# Mutating a minibinder against the minor tail subunit

The target, the minor tail subunit: MANLLYPKWKEALLQASANSSLTGTVKVALVDTGTYTYSASHEFLSSLSGVVGTAQTIGTKTYTNGVFDGADVTYTAVTGATVEALVFYIDTGTAGTSRLVAYIDTGVTNLPITPNGGDINLSFNVAGIFAL

The starting binder, 92 residues long: SGYMFMFIVVMIDGIEDLDNLSDEDIERILEEIREVLKAEGLTDKAEKIVKLFREALKNPENYIIEREEFKGKTYLFIMLLQPMKLTQSPSQ

Modelled complex:
Amino acid sequence: MANLLYPKWKEALLQASANSSLTGTVKVALVDTGTYTYSASHEFLSSLSGVVGTAQTIGTKTYTNGVFDGADVTYTAVTGATVEALVFYIDTGTAGTSRLVAYIDTGVTNLPITPNGGDINLSFNVAGIFAL
Amino acid sequence: SGYMFMFIVVMIDGIEDLDNLSDEDIERILEEIREVLKAEGLTDKAEKIVKLFREALKNPENYIIEREEFKGKTYLFIMLLQPMKLTQSPSQ
Repeated sequence: MANLLYPKWKEALLQASANSSLTGTVKVALVDTGTYTYSASHEFLSSLSGVVGTAQTIGTKTYTNGVFDGADVTYTAVTGATVEALVFYIDTGTAGTSRLVAYIDTGVTNLPITPNGGDINLSFNVAGIFAL
Repeated sequence: SGYMFMFIVVMIDGIEDLDNLSDEDIERILEEIREVLKAEGLTDKAEKIVKLFREALKNPENYIIEREEFKGKTYLFIMLLQPMKLTQSPSQ
């Protein structure tokens, strides 16, 4: 598998369509790919299935020097199917207008992960923009 | 070590194989990145950011690069990826 952007998000960016910017509310869903299959035609959160636990908002976002960064997130007391992918989306509060952004299944330590009923923490690493 | 995302879109034509970027292709991409950064008001940071993209583009596992055709123009979407980590607390 490979990490993928959603083509409809890329089109929305090029047209400056509503709700296409990462400056909006960005959430990350834990996804069971036994239930959800990525499709290049998927555009909105209403096409997403297989969400394990509750998608979490990335807080303390920064865009310094073109780097999108944010605070780690915690999924509380997670049970359910094995998680095989992370899906990032721009959340408007309405599934039919919330845009899917990225499907990530590679480069994540301990993915796939099978929930044990405890909290799952997703850590984002930041080395800084210039590790010269 | 790295960043969660660094993302840029550049308008550039004539790159035949995104899976096998030549040094010339890379330098063309970096020049377009520099121009976008200048247009966004990041001129004082442009060379440092360009250097970061140059290093990242040497290792395909650390980025997503995708081509999109839109209204007769070719765009490259480039997202630098950082290692992410899941951890799990003991169950209650």

The site is largely hydrophobic. The binder's first three strands cover target L5, W9, K10, L13 and L14, and its N-terminus lies against target V67, F68 and F88. Its fourth strand forms backbone hydrogen bonds with target T109, N121 and S123.

Every structure and every effect on binding here comes from computation, not measurement. Each candidate is made from, and compared with, the parent sequence, meaning the best design so far. Mutated residues always belong to the binder.

## F7K and K85M

F7 rests on target W9 and L13, while K85 touches target T109 and pairs backbones with target S123. Are F7K and K85M together positive, negative or null for affinity?

Negative, by prediction, and the candidate has no reliable pose. A charge beside those hydrophobic residues may be costly, though either mutation could be responsible.

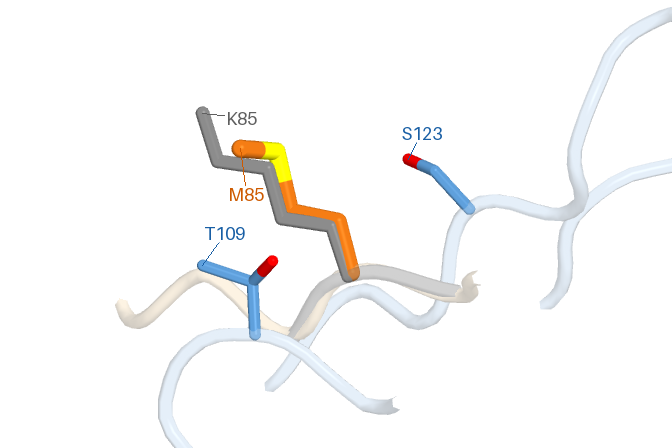
K85M beside target T109 and S123, with the old side chain gray, the new one orange and target residues blue. These views use one predicted model apiece and draw its polar contacts as dashes; the text follows the consensus of the predictions, so the two can differ.

## E68D and F77Y

E68 forms a salt bridge with target K10, near target E11 and L14. F77 covers target K10, L13 and L14. Do E68D and F77Y bring a gain in affinity?

No, predicted affinity falls, and the binder's placement is uncertain. The shorter acid may reach the lysine poorly, or the added hydroxyl may resist burial.

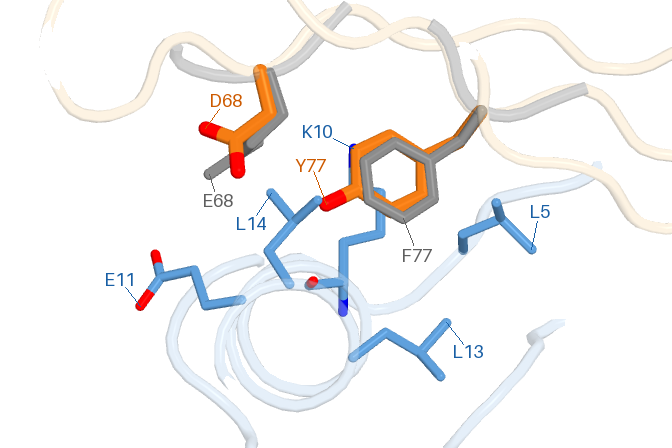
E68D and F77Y on the parent's pose, with target K10, E11, L13 and L14.

## L42Q and Y75V

L42, in the second helix, touches target N65, and Y75, in the third strand, touches target L14. How would you summarise the effect of L42Q with Y75V?

Reduced binding is expected. Both new side chains only graze those partners, and binder E68 loses contact with target L14 and its proximity to target E11. Thinner coverage of that leucine is a plausible cause.

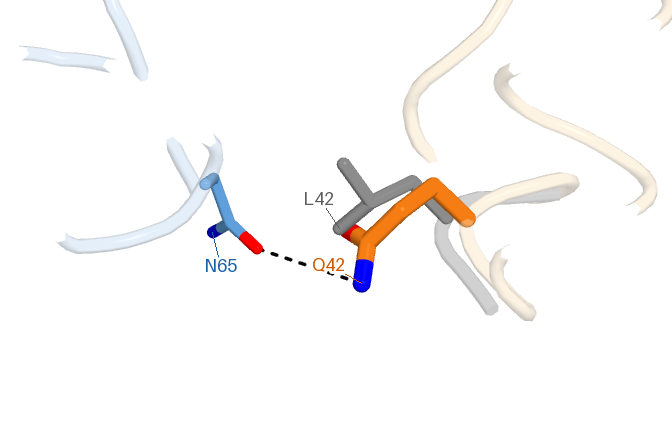
L42Q beside target N65, with the parent laid onto the new pose.

## K48R and E66L

K48 has no lasting target contact. E66, in the second strand, hydrogen-bonds to the backbone of target L5 and salt-bridges target K10. Say we introduce K48R and E66L: gain, loss or no real change?

A predicted loss, with no dependable pose. Leucine can make neither polar interaction, which probably contributes.

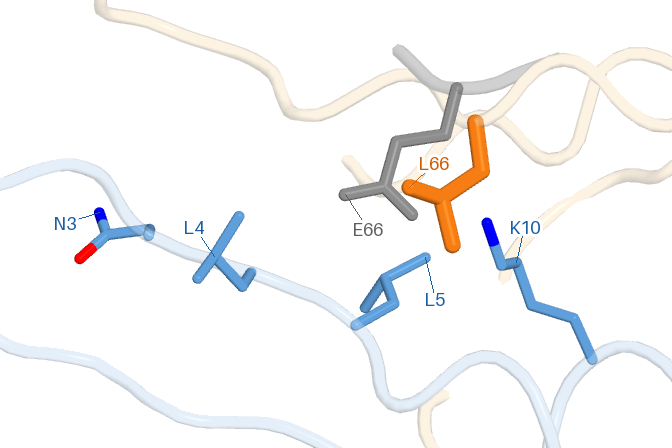
E66L on the parent's pose, with target L5 and K10.

## S1F and I64L

S1 makes no steady contact, while I64, in the second strand, lies against target N3, L4 and L5. Which label fits S1F with I64L: beneficial, detrimental or neutral?

Strongly detrimental, as computed. No trustworthy pose emerges, and the parent's contacts do not explain so large a drop.

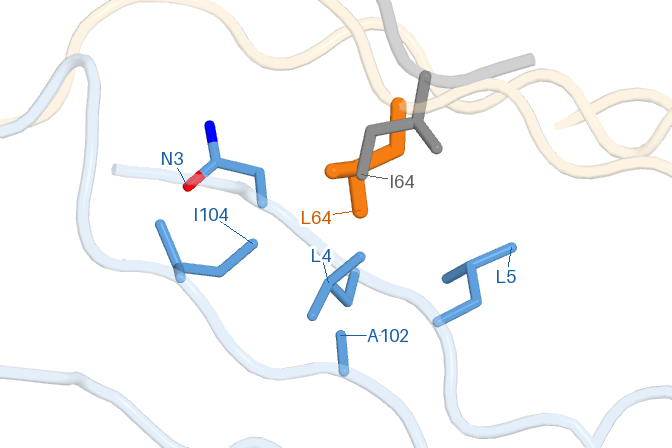
I64L near target N3, L4 and L5.

## K45E and E68M

K45, in the second helix, touches target N65, and E68 pairs with target K10. Suppose K45E and E68M are present. Is this a poorer binder?

Yes, it is predicted to be poorer, and its position is unresolved. Methionine removes a like charge near target E11 but also gives up the salt bridge, which may matter more.

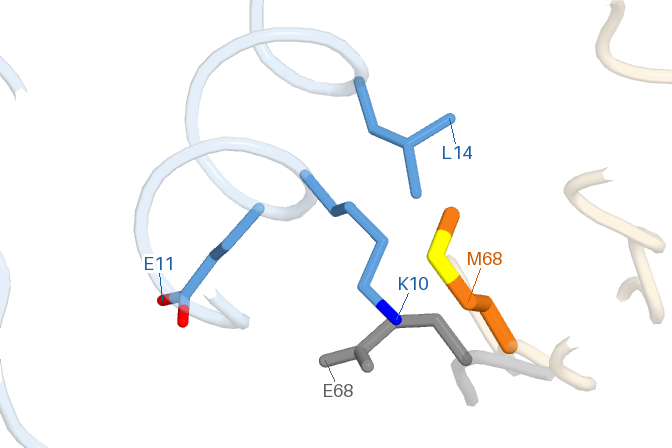
E68M with target K10, E11 and L14.

## L52I and K85T

L52, in the second helix, touches target I129. K85 meets target T109 and the backbone of target S123. How do L52I and K85T rate for affinity: positive, negative or null?

Positive, in the prediction, so this candidate becomes the parent sequence. T85 keeps the old contacts and adds a backbone hydrogen bond to target S123. I52 makes no steady contact, and binder F5 leaves target F68. Threonine's preference for strands may help, but the mutations are not tested separately.

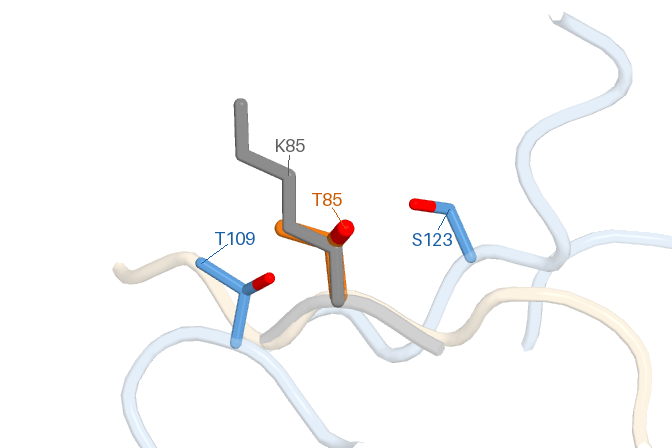
K85T with target T109 and S123.

## Y3F and I12L

Y3 now touches target V67, F68, V126 and A131, hydrogen-bonding to the last one's backbone. I12 has no regular partner on the target. Is Y3F with I12L an affinity-gaining pair?

No, modelled affinity drops sharply. F3 sits on target F68 and F88, and L12 stays out of contact. Binder M4 trades target I58 for V67, and binder P83 loses its backbone bond to target N125. Either mutation could drive this rearrangement.

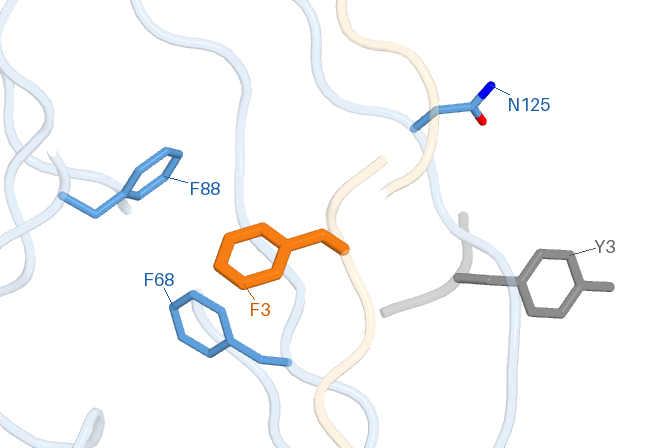
Y3F near target F68, F88 and N125, with the parent laid onto the new pose.

## L42F and F70I

In this parent L42 lacks a steady contact, while F70, in the second strand, covers target L14 and Q15. In brief, what do L42F and F70I do to binding?

They are predicted to reduce it greatly, leaving no credible pose. Isoleucine may cover the target helix less well than a ring, or F42 may crowd the binder's fold.

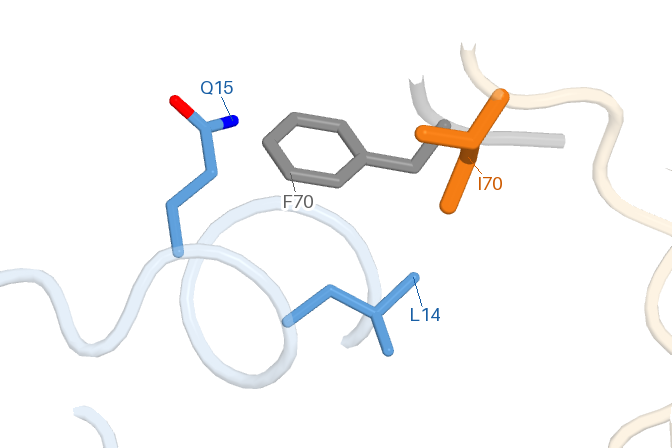
F70I beside target L14 and Q15.

## L81Q and M84Y

L81 only brushes target N3 and I104. M84, in the fourth strand, nestles among target L86, V108, L122 and F124. Say the binder carries L81Q and M84Y: gain, loss or little change?

A large computed loss, without a settled pose. Rigid, polar-tipped tyrosine may not fit a hydrophobic pocket that accepts flexible methionine, though L81Q could also contribute.

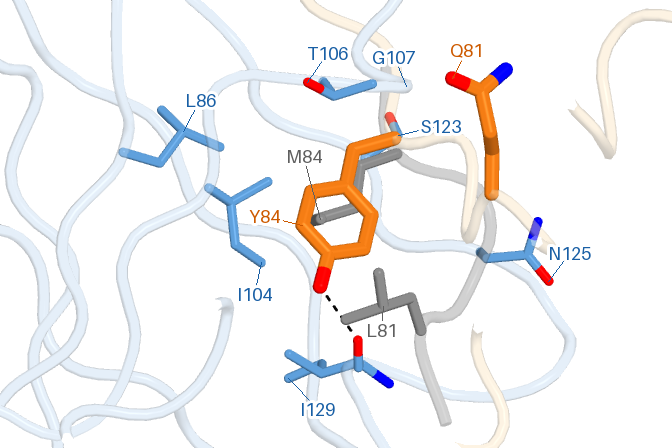
M84Y and L81Q near target L86, I104, G107 and S123.

## F5P and I52K

F5, in the first strand, touches target F88, while I52 has no stable contact. Would you call F5P with I52K beneficial, detrimental or neutral?

Highly detrimental, by prediction, and the binder cannot be placed reliably. Proline removes both an aromatic ring and a backbone NH, so it may disrupt the strand.

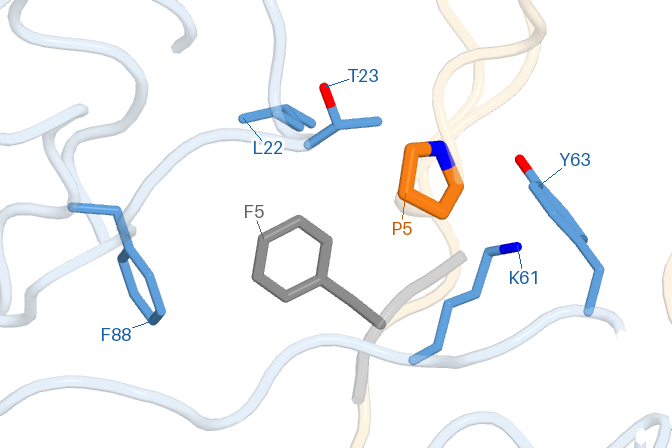
F5P on the parent's pose, with target L22, Y63 and F88.

## G2V and N62F

G2 shares a backbone hydrogen bond with target G70, and N62, also in a loop, makes no consistent contact. Would G2V and N62F make a poorer binder?

No, a better one is predicted, and both mutations carry forward. F62 reaches target I129, V2 just skims target D69 and A131, and binder E68 adds packing against target K10. The new hydrophobic contact may outweigh the lost hydrogen bond, although neither mutation is isolated.

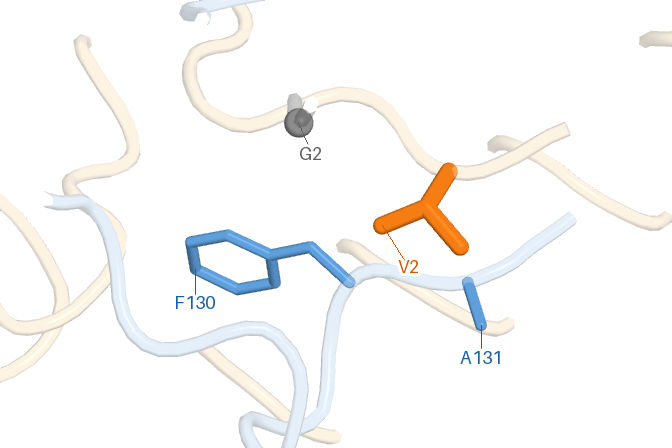
G2V near target F130 and A131, with the parent laid onto the new pose.

## F7P and Q82K

F7 contacts target W9, L13 and L22, and loop residue Q82 lies on target F124 and F130. Is F7P with Q82K positive, negative or null for affinity?

Strongly negative, as modelled, with no clear pose. Proline may break the first strand, and lysine would bring a charge against two aromatic rings.

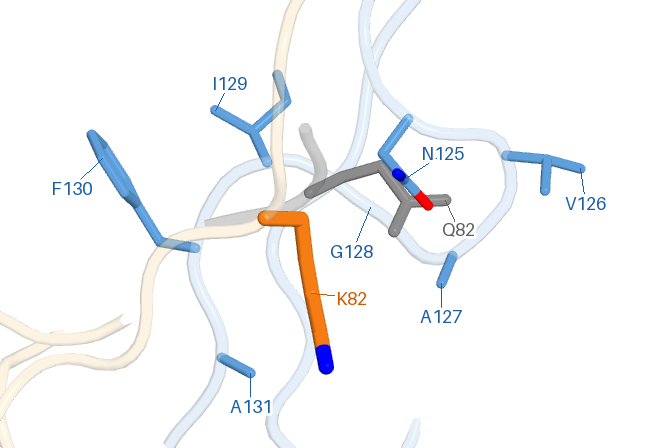
Q82K near target N125, I129 and F130.

## M4L and T85E

M4 touches target G70 and F124. T85 touches target T109 and hydrogen-bonds to target S123. Do M4L and T85E raise affinity?

No, it is expected to fall steeply, and the pose is undetermined. Branched leucine may fit less well than methionine, or glutamate may support the fourth strand less well than threonine.

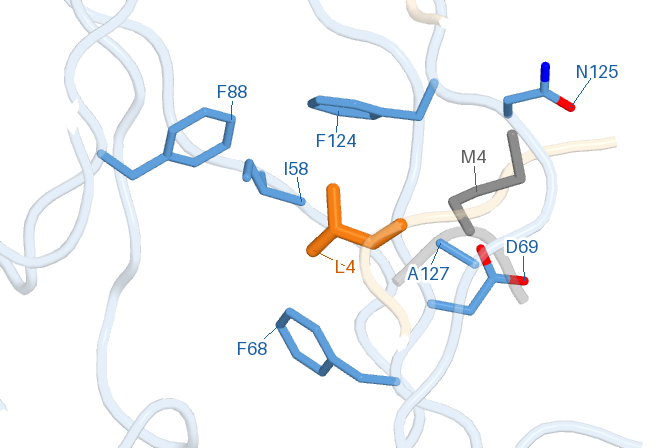
M4L among target I58, F68, F88 and F124.

## E66P and L86V

E66 bonds to target L5 and K10, while binder L86 fits among target V108, N110, L111, I113 and L122. What is the binding consequence of E66P with L86V?

Much weaker predicted binding, with no convincing placement. Proline forfeits the salt bridge and may distort the second strand, while valine may underfill the pocket.

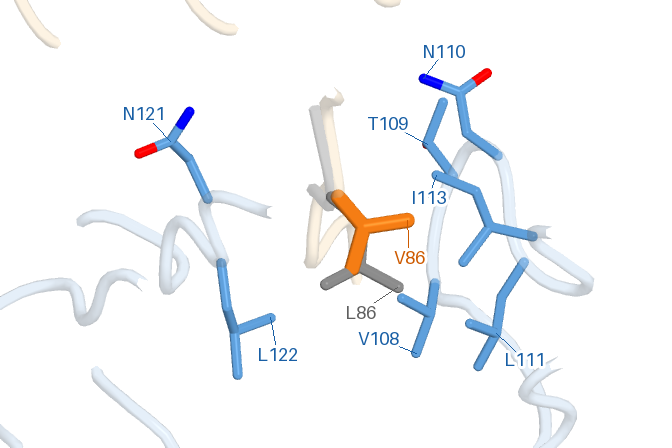
L86V among target V108, L111, I113 and L122.

## K48Y and T87D

K48 has no firm contact, and T87, in the fourth strand, pairs backbones with target N121. Say K48Y and T87D go in. Does binding gain, lose or hold?

It loses heavily in the prediction. Y48 grazes target N65, and D87 keeps the backbone bond. Binder L81 and M84 gain contacts, but binder Y3 leaves target F130, Q82 leaves target F124, and T85 loses its extra bond to target S123. Aspartate, a poor strand former, may unsettle its neighbours.

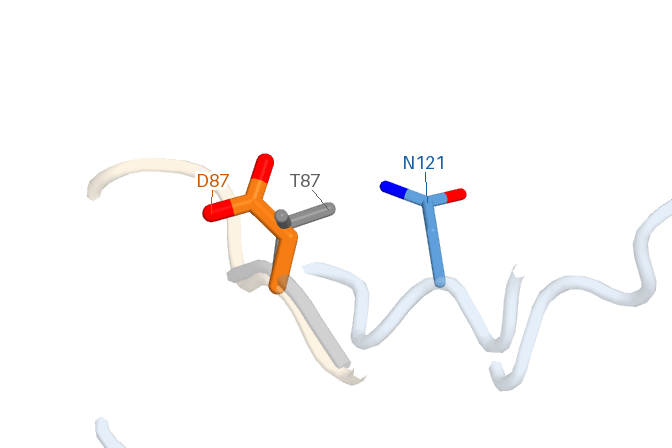
T87D beside target N121.

## E66N and T87V

E66 holds target K10 and the backbone of target L5, and T87 pairs with target N121. Which describes E66N with T87V: beneficial, detrimental or neutral?

Very detrimental, as computed, and no reliable pose results. Valine generally suits strands, so the missing charge at binder position 66 is the likelier cause, though unproven.

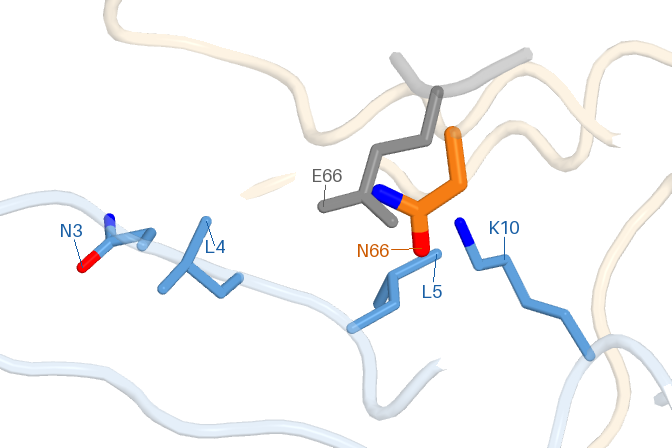
E66N on the parent's pose, with target L5 and K10.

## Y3F and F7L

Y3 here lies on target V67 and F130, and F7 on target W9, L13 and L22. Suppose Y3F and F7L are present. Does the binder become poorer?

No, it is predicted to improve, and both mutations are kept. F3 retains its partners and adds target L132, while L7 holds target W9 and L22. Binder M4, K48 and I52 pick up target F68, L132 and I129, respectively.

Y3F also appears in the much poorer candidate with I12L, so context seems to matter. The accompanying mutation differs, and in this parent the tyrosine has no hydrogen bond to the target to lose.

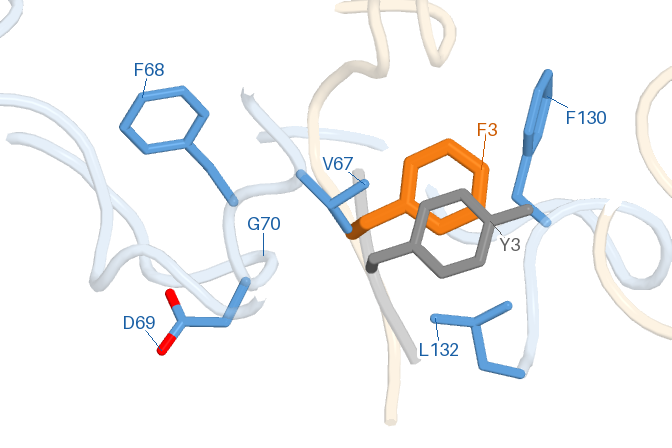
Y3F with target V67, F130 and L132.

## What this target wants from a binder

The best design carries G2V, Y3F, F7L, L52I, N62F and K85T, and is predicted to bind far better than the starting binder.

Its sequence: SVFMFMLIVVMIDGIEDLDNLSDEDIERILEEIREVLKAEGLTDKAEKIVKIFREALKNPEFYIIEREEFKGKTYLFIMLLQPMTLTQSPSQ

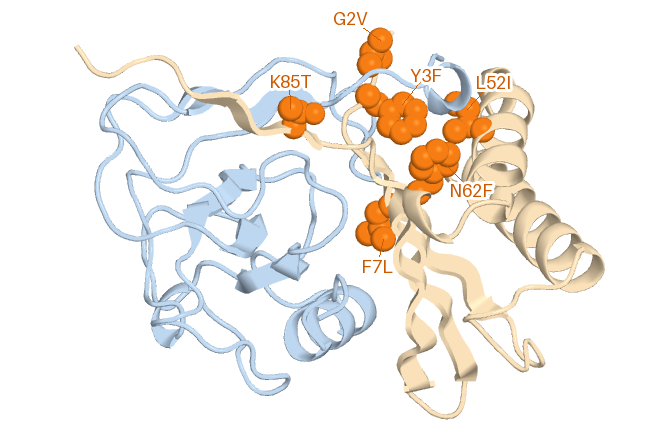
The final complex, with the target pale blue, the binder pale orange and side chains that differ from the start as orange spheres.

Because the mutations come in pairs, preferences at single positions are inferences. The predictions favor a fourth strand that pairs with the target's backbone, with flexible M84 and aliphatic L86 in hydrophobic pockets and threonines at binder positions 85 and 87.

They also favor glutamates at binder positions 66 and 68 beside target K10, and aromatic rings at binder positions 70, 75 and 77 over target L14. Hydrophobic binder residues F3, M4, F5, L7 and F62 complete the interface, covering target W9, V67, F68, F88, I129 and F130.

The predictions argue against prolines in strands, against shortening or neutralising those glutamates, against acids at binder positions 85 and 87, and against new charges or hydroxyls facing the target's hydrophobic surfaces.